Reading a nanobody interface on a reactive intermediate/imine deaminase

The most distinctive residue of this site is a phenylalanine, a large aromatic side chain on a largely helical surface it shares with alanines, leucines and charged residues. It belongs to our target, a reactive intermediate/imine deaminase from unclassified Syntrophobacteraceae, of which the sequence may represent one domain.

Target: MGLVSVQTQRAPAAVGPYSRAIQAGPWLFVSGQIGLQPGAADLVSADFSAQTRQVLANLGAILADSGYALTDVVAVDAFLMDLGRFAVFNEIYAAFFGDHRPARAAVEVKALPKGAQIEIKCVAYRA

Starting nanobody: QVQLQESGGGLVEAGGSLRLSCLGSGLTPSFFYMGWFRQAPGKEREFVASIILIGGPTNYADSVKGRFTISRDNAKNTVYLQMSSLKPEDTAVYYCAGGETVSKRVWGQGTQVTVSS

In silico complex, binder last:
């Protein structure tokens, strides 16, 4: 039983030499998402909140198409261009995950692909 | 102005089913989620289920997982809560809620669900 690359039409296609997600047994490793709409070449908006909502929606689509619930997410890494936006990020993040609280890191970075303001990567587990 | 209107509550026997509806009006493009909370007499309001309006991911409280299903009719700005295998412990006022963030949440007026044994 080998690794399985996840295919979905409800999240942006990979834009380089990587998989959108890899399932290894009970584990799902989801590639970092930026605020691209499915099928679009450009970010949904220059607005941080709009990008954050789109990033989380993209992660949710990949999880759902892979057979994972949001409550299966165990780890989240968030990469922000500006940690001054952290409170806004938290508000949208909390709306997305409801009562679920994955382990999390959030860091400020110098640059993100396509000039994005936020990128989020996650890992899920379903025993 | 955003408004949420619940319907579908009522009295049902244990083991039975109900479907709640929440009609959203005046929703903005930034409206991110809709969901359900409930409040039993003498208890604090608690999360039940939510759906993300972009892409449709769902969340459920552990106490309702496998028994309740949240869904959305995208064309009608309506969110449904299909409740099955109902228990007396599910008796509560059920509130629709939604918004852009958890701090900018809009609430409906609530609909009573009573599960008799």
């Amino acid at each position: 039983m080998g690794l399985v690359s996840v295919q979905t039409q409800r999240a942006p296609a990979a834009v380089g030499p990587y998989s959108r997600a890899i399932q290894a047994g009970p584990w799902l490793f989801v590639s970092g998402q930026i605020g691209l709409q499915p099928g679009a070449a450009d970010l949904v908006s220059a607005d941080f909140s709009a990008q954050t909502r789109q990033v989380l929606a993209n992660l949710g689509a990949i999880l759902a198409d892979s057979g994972y619930a949001l409550t299966d997410v165990v780890a989240v890494d968030a990469f922000l261009m500006d940690l001054g936006r952290f409170a806004v990020f938290n508000e949208i993040y909390a709306a997305f995950f409801g009562d679920h609280r994955p382990a999390r890191a959030a860091v400020e970075v110098k640059a993100l692909p396509k000039g994005a303001q936020i990128e989020i990567k996650c890992v899920a587990y379903r025993a | 102005q955003v408004q949420l209107q619940e319907s579908g509550g009522g009295l049902v026997e244990a083991g039975g089913s109900l479907r709640l509806s929440c009609l959203g009006s005046g929703l903005t493009p930034s409206f991110f989620y809709m969901g359900w909370f409930r409040q039993a007499p003498g208890k604090e309001r608690e999360f039940v289920a939510s759906i993300i309006l972009i892409g449709g991911p769902t969340n459920y409280a552990d106490s309702v997982k496998g028994r309740f299903t949240i869904s959305r009719d995208n064309a009608k700005n309506t969110v449904y809560l299909q409740m099955s295998s109902l228990k007396p412990e599910d008796t509560a006022v059920y509130y629709c809620a939604g918004g852009e963030t958890v701090s900018k949440r809009v609430w409906g007026q609530g609909t009573q669900v009573t599960v008799s044994s």

All structures and outcomes here reflect how a computer model sees the interface, and none is a laboratory measurement. Numbering runs sequentially along each chain and follows no antibody scheme. Every replacement is made in the nanobody, and each variant is built on and compared with the incumbent, the best design so far.

1. With p.Phe32Gln, the modelled interaction gets much weaker. In CDR1, Phe32 lies against target Arg53, Leu56, Ile92, Ala95 and Phe96, a mostly hydrophobic patch. The glutamine variant has no reliable placement on the target, probably because a polar amide is a poor substitute for a ring in such surroundings.

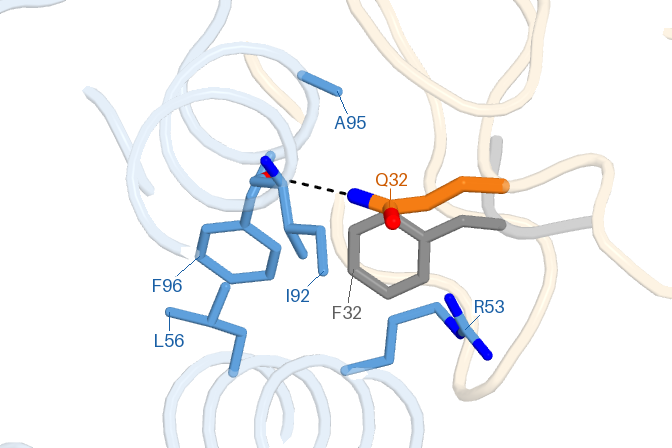
The p.Phe32Gln replacement beside target Arg53, Leu56, Ile92, Ala95 and Phe96, with the old side chain gray, the new one orange and target residues blue. Only one of the repeated predictions is pictured each time, with dashes for its possible hydrogen bonds; a bond that most other predictions lack is treated as absent in the text.

2. The neighboring replacement p.Tyr33Thr is strongly disfavored by the calculation. Tyr33 rests on target Ala95, whereas with threonine the model cannot settle on a complex. Alanine offers only a methyl group, so a broad ring may be needed to reach and cover it.

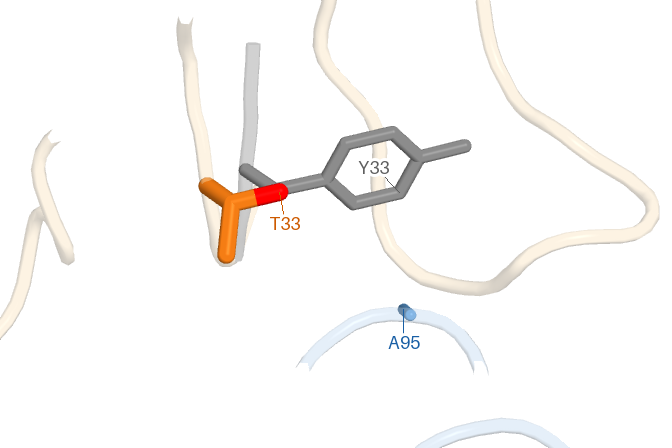
The p.Tyr33Thr replacement with target Ala95.

3. For p.Phe32Val, the modelled interaction is far weaker. The ring's contacts around target Leu56, Ile92 and Phe96 give way to an uncertain docking. Since valine is nonpolar and fares badly as glutamine does, the patch appears to require size and shape as well as hydrophobicity. The starting design remains the incumbent.

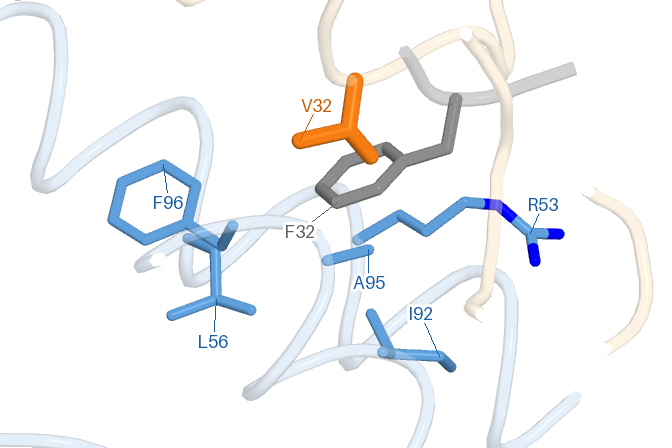
The p.Phe32Val replacement among target Arg53, Leu56, Ile92, Ala95 and Phe96.

4. In CDR3, p.Thr101Asp makes the modelled interaction stronger, and this variant becomes the incumbent. Thr101 touches target Glu91; aspartate keeps that contact and adds target Ile92, but brings two negative charges close together. Elsewhere, nanobody Val102 gains a backbone-to-backbone hydrogen bond with Glu91, and Asn59 meets target Phe97 and Gly98. The nanobody loses the hydrogen bonds from Lys65 to target Thr71 and from the Ser103 backbone to Glu91, along with Pro57's contact with target Phe96. This resettling may outweigh the repulsion, though the contacts give no clear explanation.

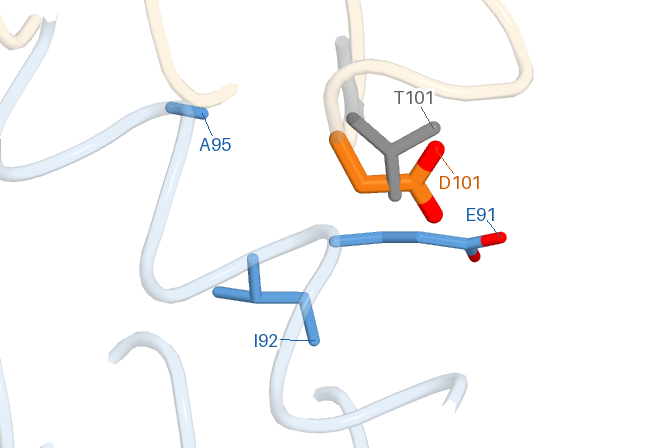
The p.Thr101Asp replacement near target Glu91, Ile92 and Ala95.

5. The calculation heavily disfavors p.Ile52Phe. Ile52, in CDR2, sits against target Phe96, and with phenylalanine no dependable complex emerges. Pairing two aromatic rings sounds attractive, but the space may not suit anything shaped differently from isoleucine.

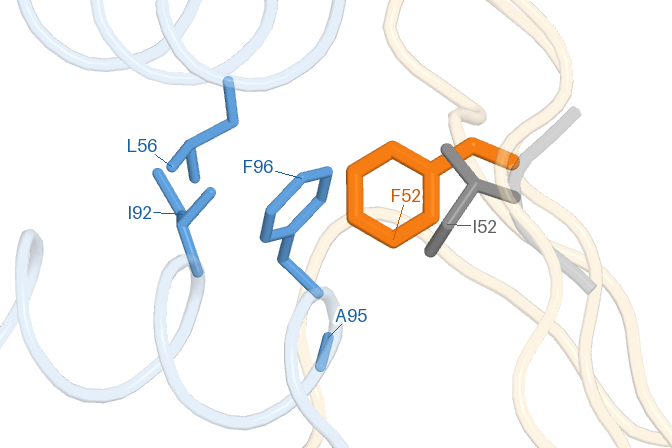
The p.Ile52Phe replacement with target Leu56, Ile92, Ala95 and Phe96.

6. The combination p.Pro29Glu/p.Ser30Asp/p.Tyr33Phe is favored by the calculation, and all three replacements carry forward. Position 29 has no lasting target contact before or after. Ser30 only grazes target Arg53, whereas Asp30 lies against it and forms a salt bridge. Phe33 keeps the contact with target Ala95, suggesting that the tyrosine hydroxyl is dispensable. Nanobody Glu100 also gains a salt bridge to Arg53, and framework Phe47 reaches target Gly98. Charge pairing is a plausible cause, but no single replacement can take the credit.

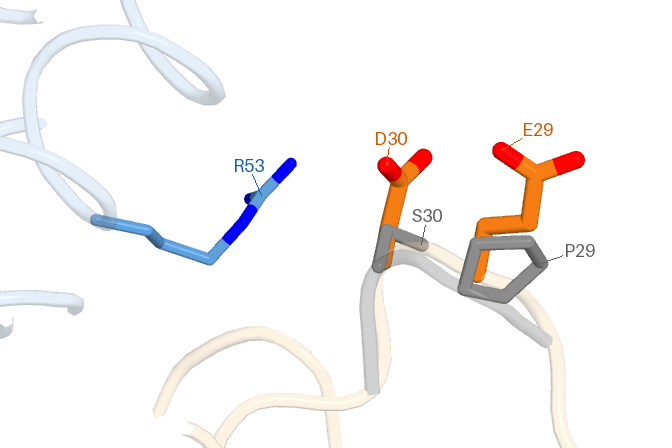
The p.Ser30Asp and p.Pro29Glu replacements with target Arg53.

7. Under p.Ser103Pro, the modelled interaction weakens sharply. Ser103 touches target Glu91, and the proline variant cannot be placed with confidence. Proline removes the hydroxyl and restricts the backbone, either of which could upset the way CDR3 lies along the target helix.

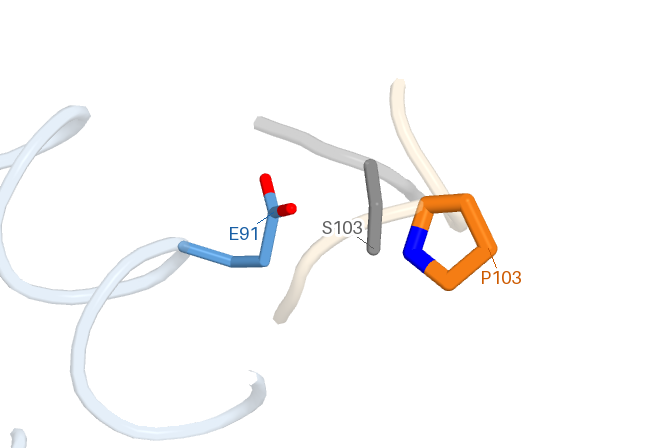
The p.Ser103Pro replacement near target Glu91, with the variant laid onto the earlier design's pose.

8. The replacement p.Ile52Leu is strongly disfavored by the calculation. Where isoleucine contacts target Phe96, leucine leaves the docking unresolved. The two are isomers that differ in where the side chain branches, so this result, together with the phenylalanine variant, points to a requirement for precise shape.

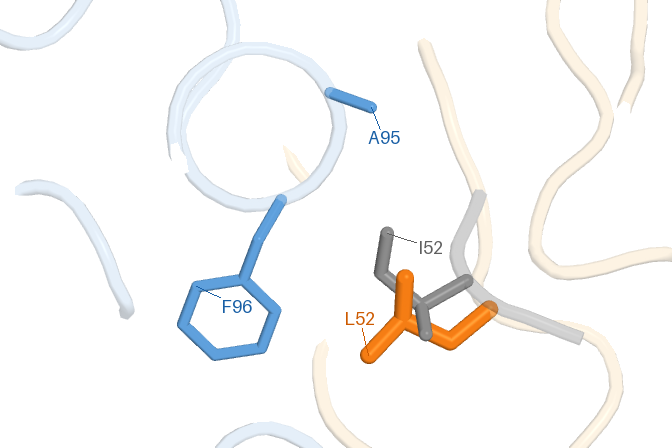
The p.Ile52Leu replacement beside target Ala95 and Phe96.

9. With p.Pro57Val, the modelled interaction gets much stronger, giving a new incumbent. Valine touches target Gly60 and Leu70 just as proline does, so the direct contacts do not explain the gain. Nearby, nanobody Ile54 reaches target Arg53 and Lys65 rests against target Thr71. Nanobody Asn59 shifts its hydrogen bond from the backbone of target Phe96 to that of Phe97, while losing its packing against Phe97. Releasing proline's constraint may let CDR2 settle better while keeping a compact, nonpolar side chain.

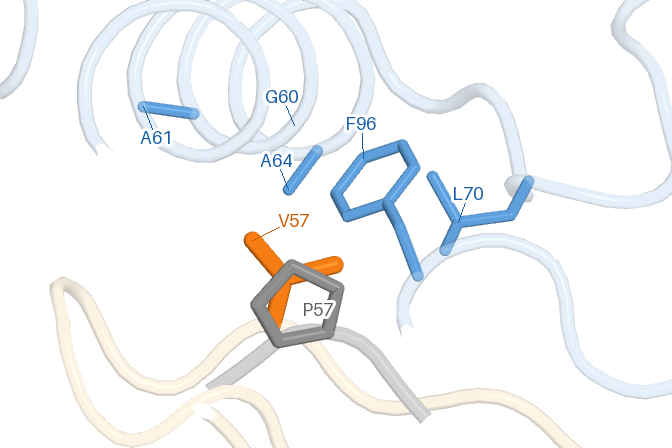
The p.Pro57Val replacement with target Gly60, Ala61, Ala64, Leu70 and Phe96.

10. For p.Gly55Ala/p.Val57Met/p.Thr58Ser, the modelled interaction is much weaker. Gly55 makes a backbone hydrogen bond to target Arg10, while Ala55 touches target Ala57 instead. Met57 retains target Gly60 and Leu70 and extends to Ala64 and Ala69, and Ser58 gives up threonine's marginal contact with Leu70. Nanobody Asn59 regains its bond to the target Phe96 backbone but leaves Leu70, Phe47 leaves target Gly98, and Ile54 leaves target Arg53. Added bulk may displace the loop, although the three replacements cannot be judged separately.

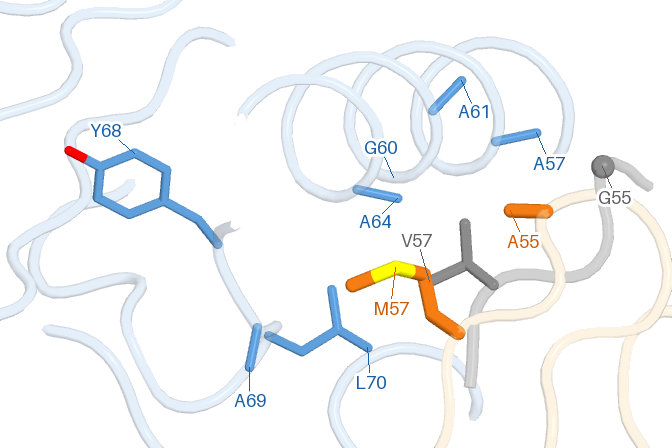
The p.Val57Met and p.Gly55Ala replacements with target Ala57, Gly60, Ala61, Ala64, Tyr68, Ala69 and Leu70.

11. The calculation disfavors p.Ile52Val/p.Asn59Tyr/p.Asp101Gln by a wide margin. In the incumbent, Ile52 meets target Phe96, Asn59 touches target Leu70 and bonds to the Phe97 backbone, and Asp101 lies against target Glu91 and Ile92. The variant yields no trustworthy arrangement, even though glutamine removes the like-charge pairing. The earlier results make position 52 a suspect, but the other two replacements may contribute.

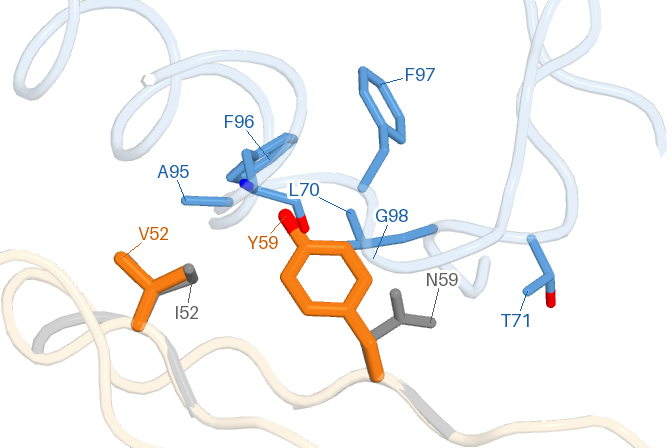
The p.Asn59Tyr and p.Ile52Val replacements with target Leu70, Thr71, Ala95, Phe96, Phe97 and Gly98, with the variant laid onto the earlier design's pose.

12. The modelled interaction becomes far weaker with p.Glu100Leu. In the current incumbent, Glu100 only brushes target Arg53 and Ile92. Leucine presses against Arg53, but nanobody Asp30 loses both its salt bridge and its packing with that arginine, and nanobody Ile54 loses touch with it too. A residue with little direct contact can thus matter, perhaps by leaving Arg53 well placed for other partners.

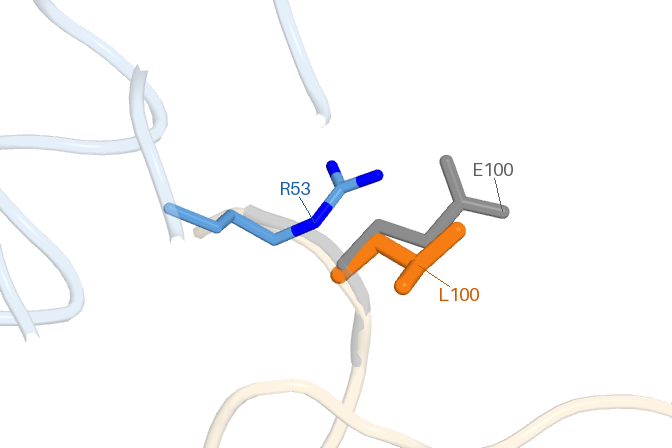
The p.Glu100Leu replacement next to target Arg53.

13. Taken together, p.Phe32Lys/p.Phe33Tyr/p.Ser103Thr are strongly disfavored by the calculation. The incumbent has Phe32 on the hydrophobic patch, Phe33 on target Ala95 and Ser103 hydrogen-bonded to target Glu91; the variant finds no convincing position. Tyr33 is accommodated in earlier designs, so suspicion falls mainly on lysine, which would put a positive charge among nonpolar residues and near target Arg53. The effect of Thr103 is not isolated.

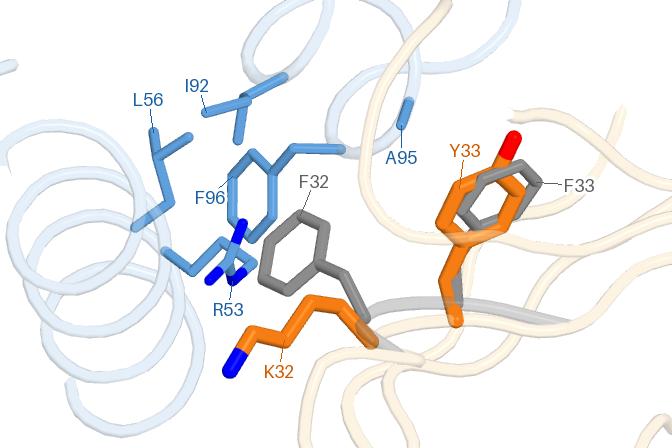
The p.Phe32Lys and p.Phe33Tyr replacements with target Arg53, Leu56, Ile92, Ala95 and Phe96, with the variant laid onto the earlier design's pose.

14. With p.Ile54Tyr, the modelled interaction is greatly weakened. Ile54 fits against target Arg53 and Ala57, while the tyrosine variant has no well-defined docking. A long, rigid ring may be too much for this close approach to the helix.

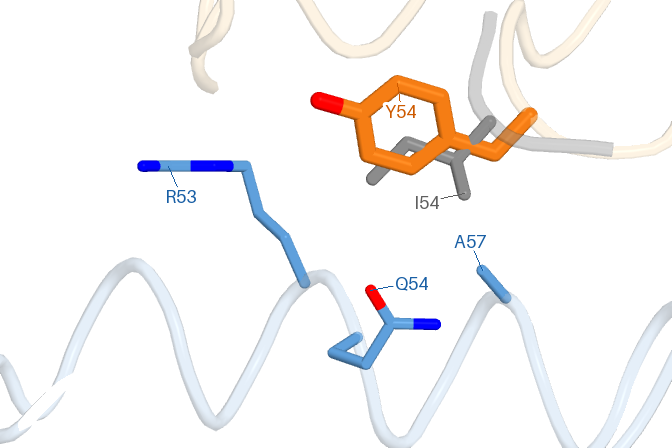
The p.Ile54Tyr replacement near target Arg53, Gln54 and Ala57.

15. The replacement p.Gly55His is heavily disfavored by the calculation. Histidine keeps glycine's backbone hydrogen bond to target Arg10, adds a bond to the Arg10 backbone, and touches target Ala57 and Ala61. However, nanobody Phe32 loses contact with target Leu56. As may also happen with alanine, a side chain here could shift the nanobody, adding contacts at the edge at the expense of the central fit.

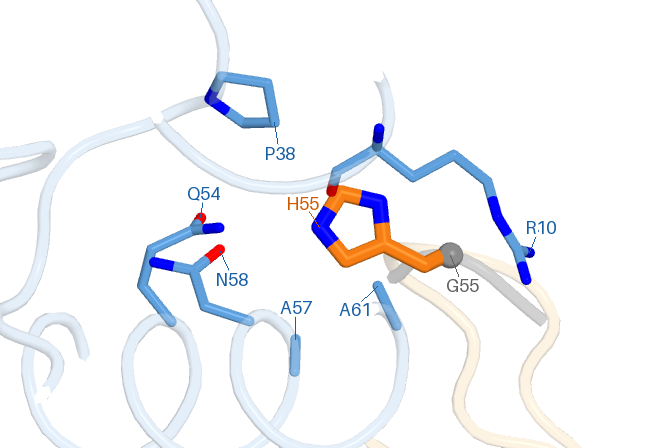
The p.Gly55His replacement with target Arg10, Pro38, Gln54, Ala57, Asn58 and Ala61.

The best design overall is variant 9, which carries p.Pro29Glu/p.Ser30Asp/p.Tyr33Phe/p.Pro57Val/p.Thr101Asp. Its modelled interaction is much stronger than that of the start, and its interface is predicted with confidence.

Final nanobody: QVQLQESGGGLVEAGGSLRLSCLGSGLTEDFFFMGWFRQAPGKEREFVASIILIGGVTNYADSVKGRFTISRDNAKNTVYLQMSSLKPEDTAVYYCAGGEDVSKRVWGQGTQVTVSS

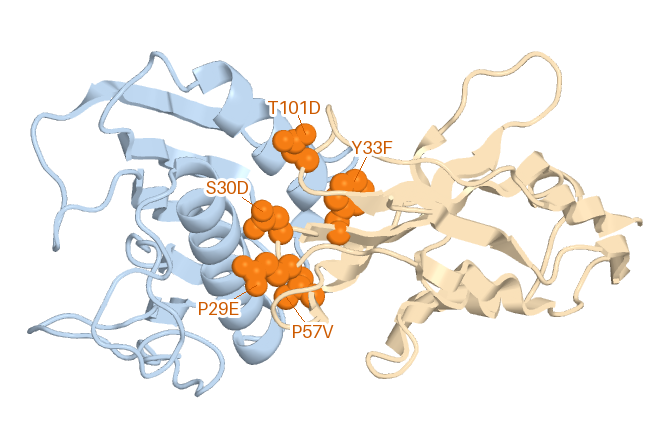
The whole final complex, with the target pale blue, the nanobody pale orange and side chains that differ from the start as orange spheres.

What does this target want from a binder? The predictions favor a closely fitted hydrophobic center: nanobody Phe32 on the patch around target Leu56, Ile92 and Phe96, an aromatic ring at position 33 over target Ala95, and Ile52 against Phe96. In CDR2 they favor Ile54 against target Arg53 and Ala57, glycine at 55, and a compact valine at 57 on target Gly60 and Leu70.

Around that center, the favored design places acidic Asp30 and Glu100 near target Arg53, with Asn59 bonding to the target backbone. Its Asp101, Val102 and Ser103 run along target Glu91, although the preference for aspartate remains unexplained. The predictions argue against small or polar residues at 32, a small one at 33, reshaping 52, extra bulk at 54 or 55, leucine at 100 and proline at 103. New contacts are a poor guide when they cost existing ones.